Student: The target is PilT, the twitching motility protein, from Eubacteriales.

Its sequence, possibly a single domain, is: MIQLIYATKGSGKTKRLIDMANEELSTTKGDVVFIDDDKRYMYDVKHQIRFVDVKDYKIDSCDALYGLLCGMVAQNFDIQAIFIDAFLKIIGKEVSEIEAYMGKIEELSQKNQFKAVIIISADPEGAPEFLKKYII

The starting minibinder is: MIPTKEELKAAIAKADTDAEVERLFEDYLIHAYIELAERGITLEEIESGAVSDLIVSREQFDELVAEVRGQ

In silico complex, binder last:
């Protein structure tokens, strides 16, 4: 299942994502992963959450982020939720360019039975139709 | 670049705890799958086991650990 937090900068999206991740941990019996583009928020998530700074793996593309997700789920069938901050920045894409990529992530999420909660920092009035079904 | 078995053995030899050894395997799999994805390996190829020969399995990794530890 894919969920998008789709709003402009300064709207409190990262705080909302962190709060959701910490709440998920209290209600799930599985593992929770939080992915970001630096370590700024590492101490804001509970220590039981696997925090991943994409720079530690030099992730800067769609393929590299997909490989990270695949690598994590290849050995750990207990991952229940993955929270992704700074998504467009990490993959170096515009929101108009991600339709096929969102399909790849959704397929991985369905086959491996995890929820993905993803931040998109953009004007919600400009949200492409293909993303509207994911927006929460 | 997917770490070689030689590189894994060197890293295992430096690890002080079982937790560090398990983290090595986790990090290995992440790097390996990033490399495969960057080569254009599809989800179907990954899920079908078509790439299983390209990556060190859990069983092979445990063999490397045993080899480094003694024996």
């Amino acid at each position: 299942m894919i969920q998008l937090i789709y709003a402009t900068k300064g709207s409190g999206k990262t705080k909302r994502l962190i709060d959701m991740a910490n709440e998920e941990l209290s209600t799930t019996k599985g593992d929770v992963v939080f992915i970001d583009d630096d370590k700024r928020y590492m101490y804001d998530v509970k220590h039981q959450i696997r925090f991943v700074d994409v720079k530690d793996y030099k992730i800067d593309s769609c393929d590299a982020l997909y490989g990270l997700l695949c690598g994590m789920v290849a050995q750990n069938f207990d991952i229940q939720a993955i929270f992704i901050d700074a998504f467009l920045k990490i993959i170096g894409k515009e929101v108009s360019e991600i339709e096929a990529y969102m399909g790849k992530i959704e397929e991985l999420s369905q086959k491996n039975q995890f929820k993905a909660v993803i931040i998109i920092s953009a004007d919600p009035e400009g949200a492409p139709e293909f993303l509207k079904k994911y927006i929460i | 670049m997917i770490p070689t078995k030689e590189e894994l053995k060197a890293a295992i030899a430096k690890a002080d705890t079982d937790a560090e050894v398990e983290r090595l395997f986790e990090d290995y799999l992440i790097h390996a799958y990033i490399e495969l994805a960057e080569r254009g390996i599809t989800l179907e190829e990954i899920e079908s086991g078509a790439v299983s020969d390209l990556i060190v399995s859990r069983e092979q990794f445990d063999e490397l650990v045993a080899e480094v530890r003694g024996q």

Where do they meet?

Tutor: On a mostly helical patch of PilT, where Y57, L68 and M72 offer hydrophobic surface beside G67 and G71, and R50 and Q75 offer polar partners. The binder lays its second helix across it. Nothing here has been made or tested; the structures and binding effects are all predictions.

Student: Each candidate is compared with the best design so far, the template. What happens to binding with the swap I30Q?

Tutor: It is predicted to weaken, so the template stays. The binder's I30, in helix 2, rests against target Y57, L68 and M72. Glutamine trades M72 for G71, and probably pays for putting a polar amide in greasy surroundings.

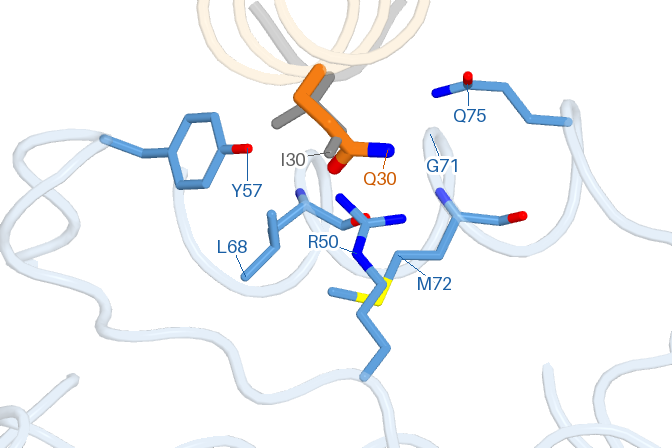
I30Q near target Y57, L68 and M72, with the old side chain gray, the new one orange and target residues blue. These views use one predicted model apiece and draw its polar contacts as dashes; the description keeps to bonds found in a majority of the models.

Student: How do Y33Q and I34V alter recognition?

Tutor: Predicted recognition worsens greatly. Both shrink helix 2 side chains: position 33 loses target A74, and position 34 loses target Y57. Poorer coverage of the patch may explain it, though neither swap is isolated.

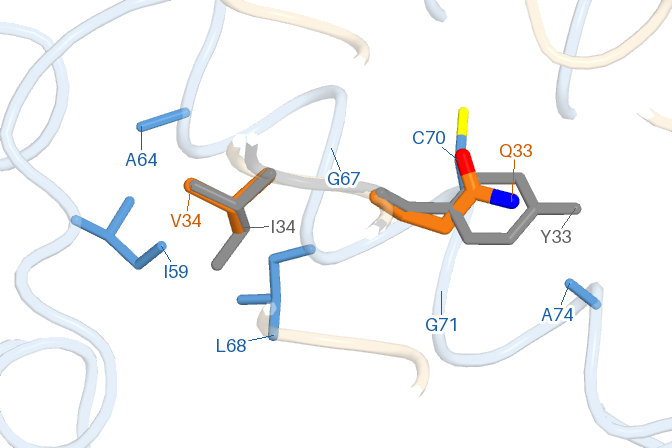
Y33Q and I34V near target I59, G67, C70 and A74.

Student: Is the candidate with R23V and E26D worse than the template?

Tutor: No, it is predicted to bind better and becomes the template. Binder R23 sits near the target's similarly positive R50, so valine, which makes no steady contact, may relieve repulsion. D26 keeps the salt bridge to R50 and adds hydrogen bonding to target Q75. Either swap could be responsible.

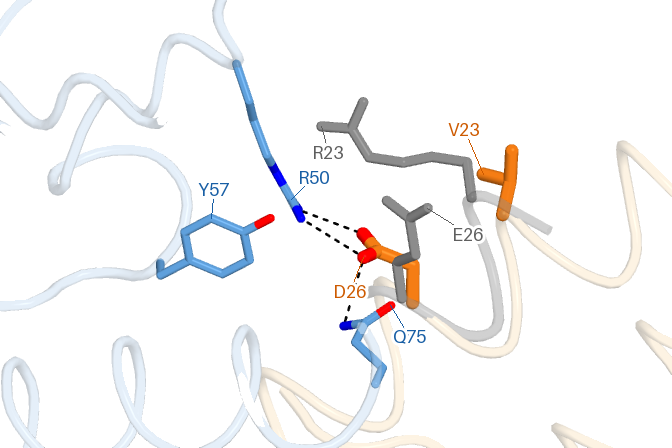
R23V and E26D near target R50, Y57 and Q75.

Student: After I34F and E44H, does binding go down?

Tutor: Yes, sharply in the prediction. Binder I34 fits among target Y57, I59, A64, G67 and L68, where a ring may be too bulky. E44, in helix 3, lies near target E107. This candidate cannot be placed reliably, so its contacts are unknown.

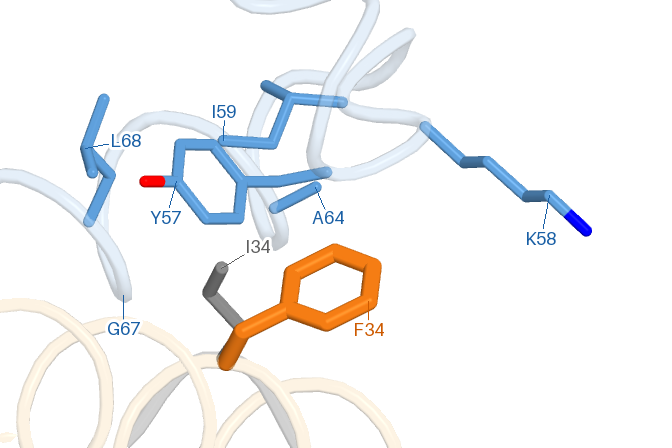
I34F near target Y57, I59, A64 and L68.

Student: True or false: with D26L and Y33R, binding stays about equal?

Tutor: False; it is expected to be far weaker. Leucine cannot reproduce the aspartate's salt bridge to target R50, and arginine puts charge where tyrosine covers target G67, C70, G71 and A74. Those are only likely reasons, since the modelled arrangement is uncertain.

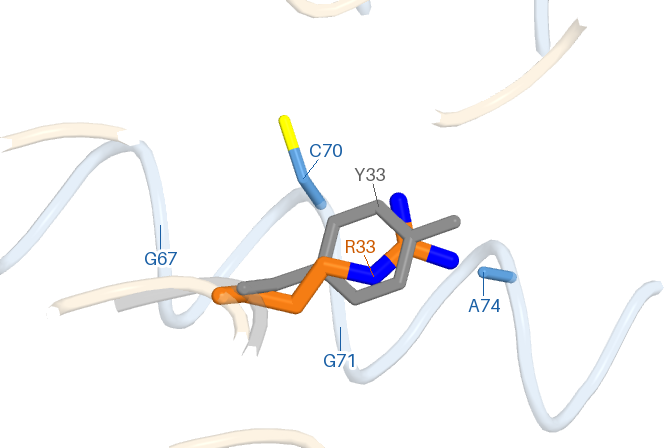
Y33R near target G67, C70, G71 and A74.

Student: What happens if we go with D26E and I34L?

Tutor: Computed binding gets much weaker. Binder E26 still pairs with target R50 but stops hydrogen bonding to Q75, which binder E22 and R58 now do. L34 loses target G67. Leucine's different branching may fit poorly, but this pair cannot establish that.

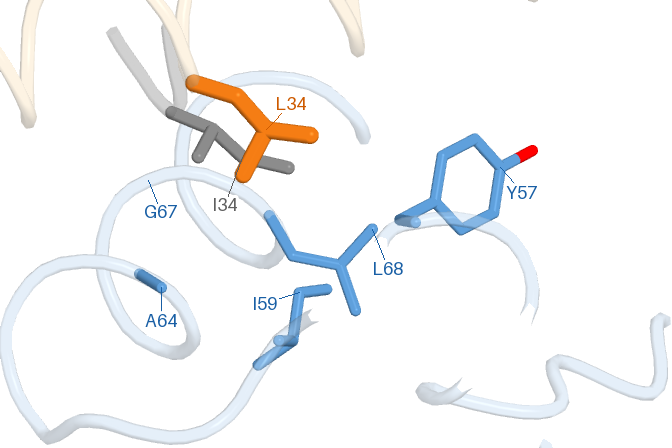
I34L near target Y57, I59, G67 and L68.

Student: How does E44Y alter recognition?

Tutor: It worsens in the model. The swap removes a negative charge near target E107, which sounds helpful, but tyrosine finds no steady partner. Elsewhere, binder D26 loses its backbone hydrogen bond with target Q75, and binder A37 leaves target D63, perhaps reflecting a shift in seating.

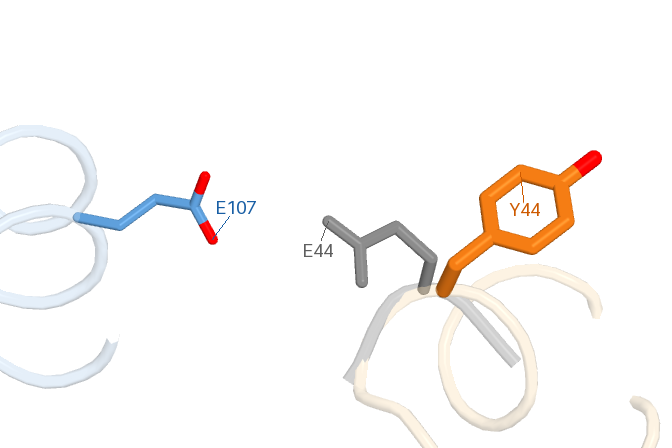
E44Y near target E107.

Student: Is E44Y together with E47Q worse than the template?

Tutor: Yes, predicted binding is weaker. Y44 now touches target K111 and hydrogen bonds to N112, but binder position 47, also in helix 3, loses its salt bridge to K111. Binder D26 also loosens its hold on target Q75. The new contacts apparently do not compensate.

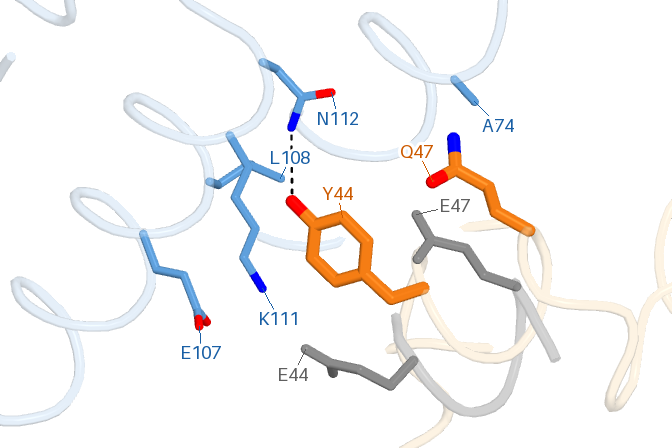
E44Y and E47Q near target A74, E107, K111 and N112.

Student: Does binding drop after D27V and E38K?

Tutor: Yes, a large drop is predicted. Both helix 2 acids only graze PilT. V27 loses a faint contact with target Y57, while K38 brushes target K58, D63 and A64. Binder D26 also stops hydrogen bonding to target Q75, but the local contacts hardly explain so large an effect.

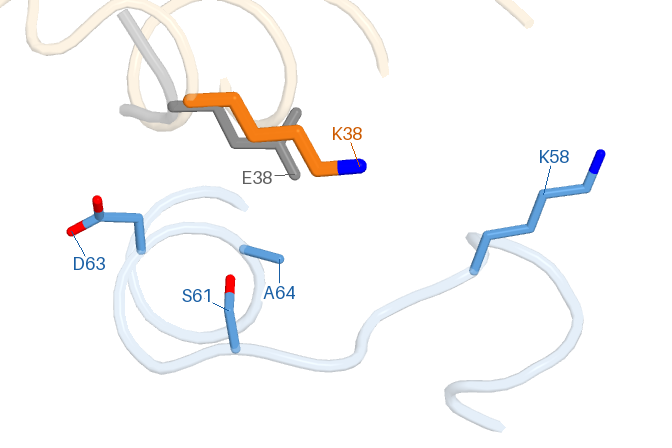
E38K near target K58, S61, D63 and A64.

Student: Suppose I claim that E47Q alone binds about as well as the template. True?

Tutor: False; it is predicted to bind worse. Glutamine is similar in size but neutral, and the salt bridge to target K111 disappears, along with some helix 2 contacts. This single swap suggests that the charge matters.

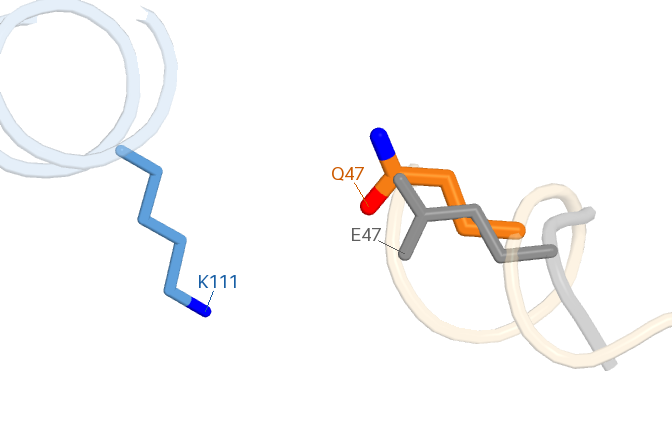
E47Q near target K111.

Student: What does L43I do to binding?

Tutor: It weakens it, by prediction. In helix 3, binder L43 skims target Y66 and L108, whereas isoleucine settles against C70. The contacts do not explain the loss.

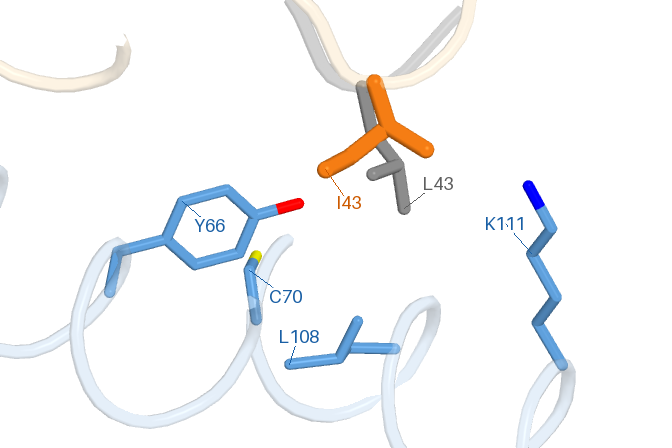
L43I near target Y66, C70 and L108.

Student: How does F25M change recognition?

Tutor: Predicted recognition improves, making this the template. Both side chains lean on target Q75 from helix 2. Binder R58, in helix 4, gains a hydrogen bond to the Q75 backbone, and binder I30 reaches target G71. Meanwhile, binder D26 loses its backbone bond with Q75, and binder L29 leaves target A74. Flexible methionine may let the neighborhood settle better.

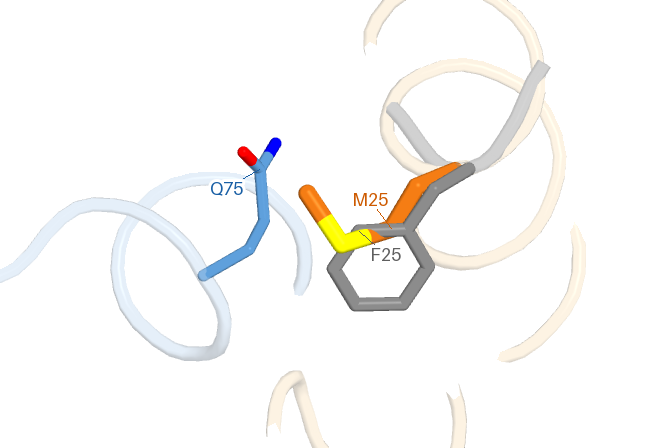
F25M near target Q75.

Student: Is the candidate with D26E and A37M worse?

Tutor: No, it is computed to bind better, and both swaps carry forward. In helix 2, alanine reaches only target D63, while methionine extends over Y66, G67 and C70 too. E26 keeps the salt bridge to target R50, and binder E22 takes over hydrogen bonding to target Q75. The added coverage plausibly helps, though it is not isolated. Since D26E is tolerated here, I34L looks the likelier culprit in the earlier pair.

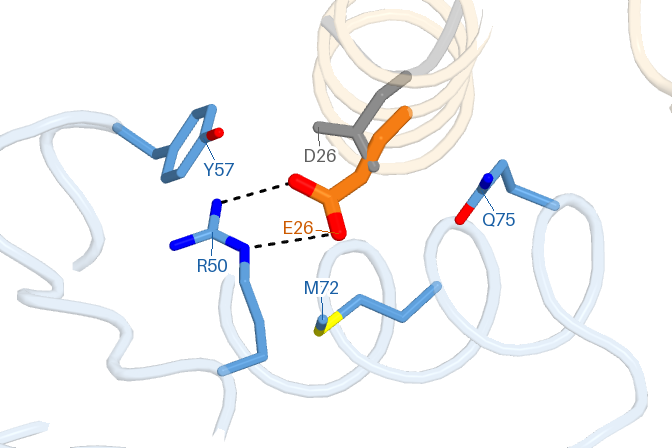
D26E near target R50, Y57, M72 and Q75.

Student: With Y33F and D53G, does binding go down?

Tutor: No, it stays about level in the prediction, and the template is kept. Phenylalanine covers the same target G67, C70, G71 and A74, suggesting that the ring matters more than the hydroxyl. Binder position 53, in a loop, has no lasting contact either way.

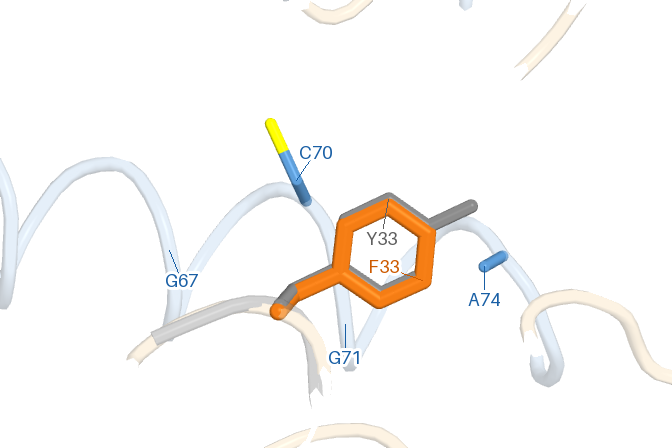
Y33F near target G67, C70, G71 and A74.

Student: True or false: the candidate with I30L and E38M matches the template?

Tutor: False; modelled binding is weaker. L30 keeps isoleucine's partners and adds target G71, while M38 sits more firmly on target A64. However, the binder loses E26's salt bridge to target R50 and E22's hydrogen bond to target Q75, which may outweigh the extra hydrophobic contact.

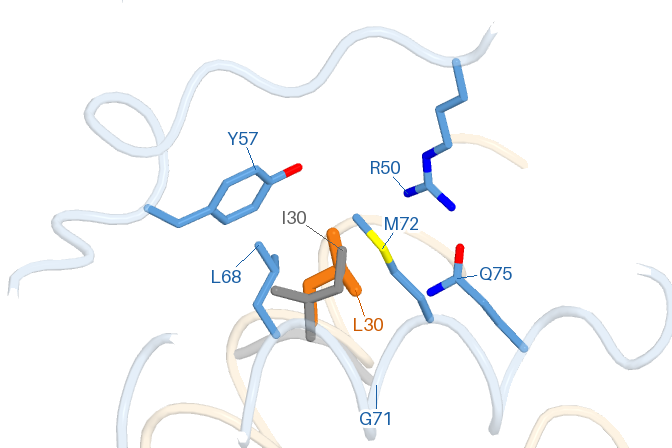
I30L near target Y57, L68, G71 and M72.

Student: What happens with E22D and R58Y?

Tutor: Binding is expected to weaken. The shorter D22 no longer reaches target Q75. Y58 lies against target Q75 and F77 but lacks arginine's hydrogen bond to the Q75 backbone. Losing those polar links is a plausible cause, with each swap's share unknown.

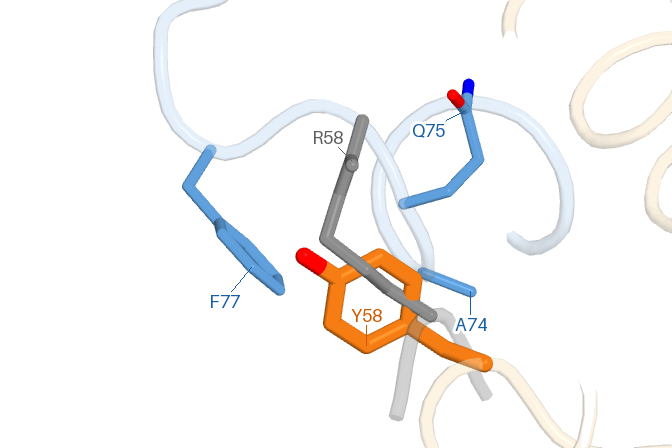
R58Y near target A74, Q75 and F77.

Student: Which design is best overall?

Tutor: The template carrying R23V, F25M and A37M, with position 26 back at glutamate. It is predicted to bind far better than the start, and its interface is modelled with confidence.

Its sequence is: MIPTKEELKAAIAKADTDAEVEVLMEDYLIHAYIELMERGITLEEIESGAVSDLIVSREQFDELVAEVRGQ

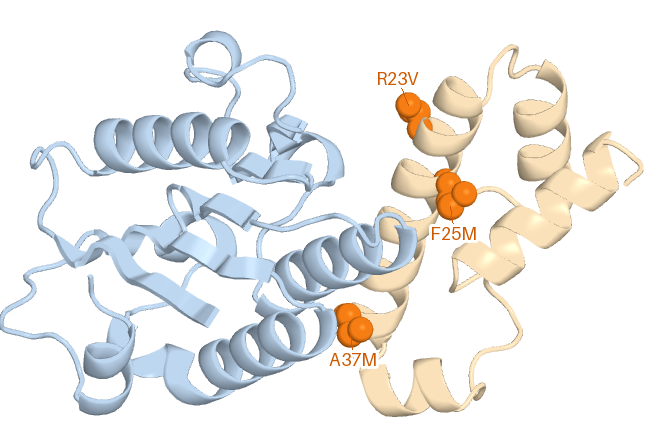
The final complex, with PilT pale blue, the binder pale orange and side chains that differ from the start as orange spheres.

Student: So what does this target want from a binder?

Tutor: The predictions favor a hydrophobic face on helix 2: I30 against target Y57, L68 and M72; an aromatic ring at 33 over target G67 and G71, where glycines leave room; I34 beside target I59 and A64; and methionine at 37 reaching target Y66 and C70.

Around that face, they favor an acid at binder 26 for target R50, and binder E47 for target K111. Target Q75 is served by hydrogen bonds from binder E22 and R58, with M25 alongside. A neutral residue at binder 23 seems preferable to a positive one near R50.

They argue against glutamine at binder 30 or 47, isoleucine at 43 and tyrosine at 44. On the less certain evidence of paired swaps, they also disfavor losing the ring at 33, replacing I34 even with a close relative, and gaining hydrophobic contact at the expense of the surrounding polar links.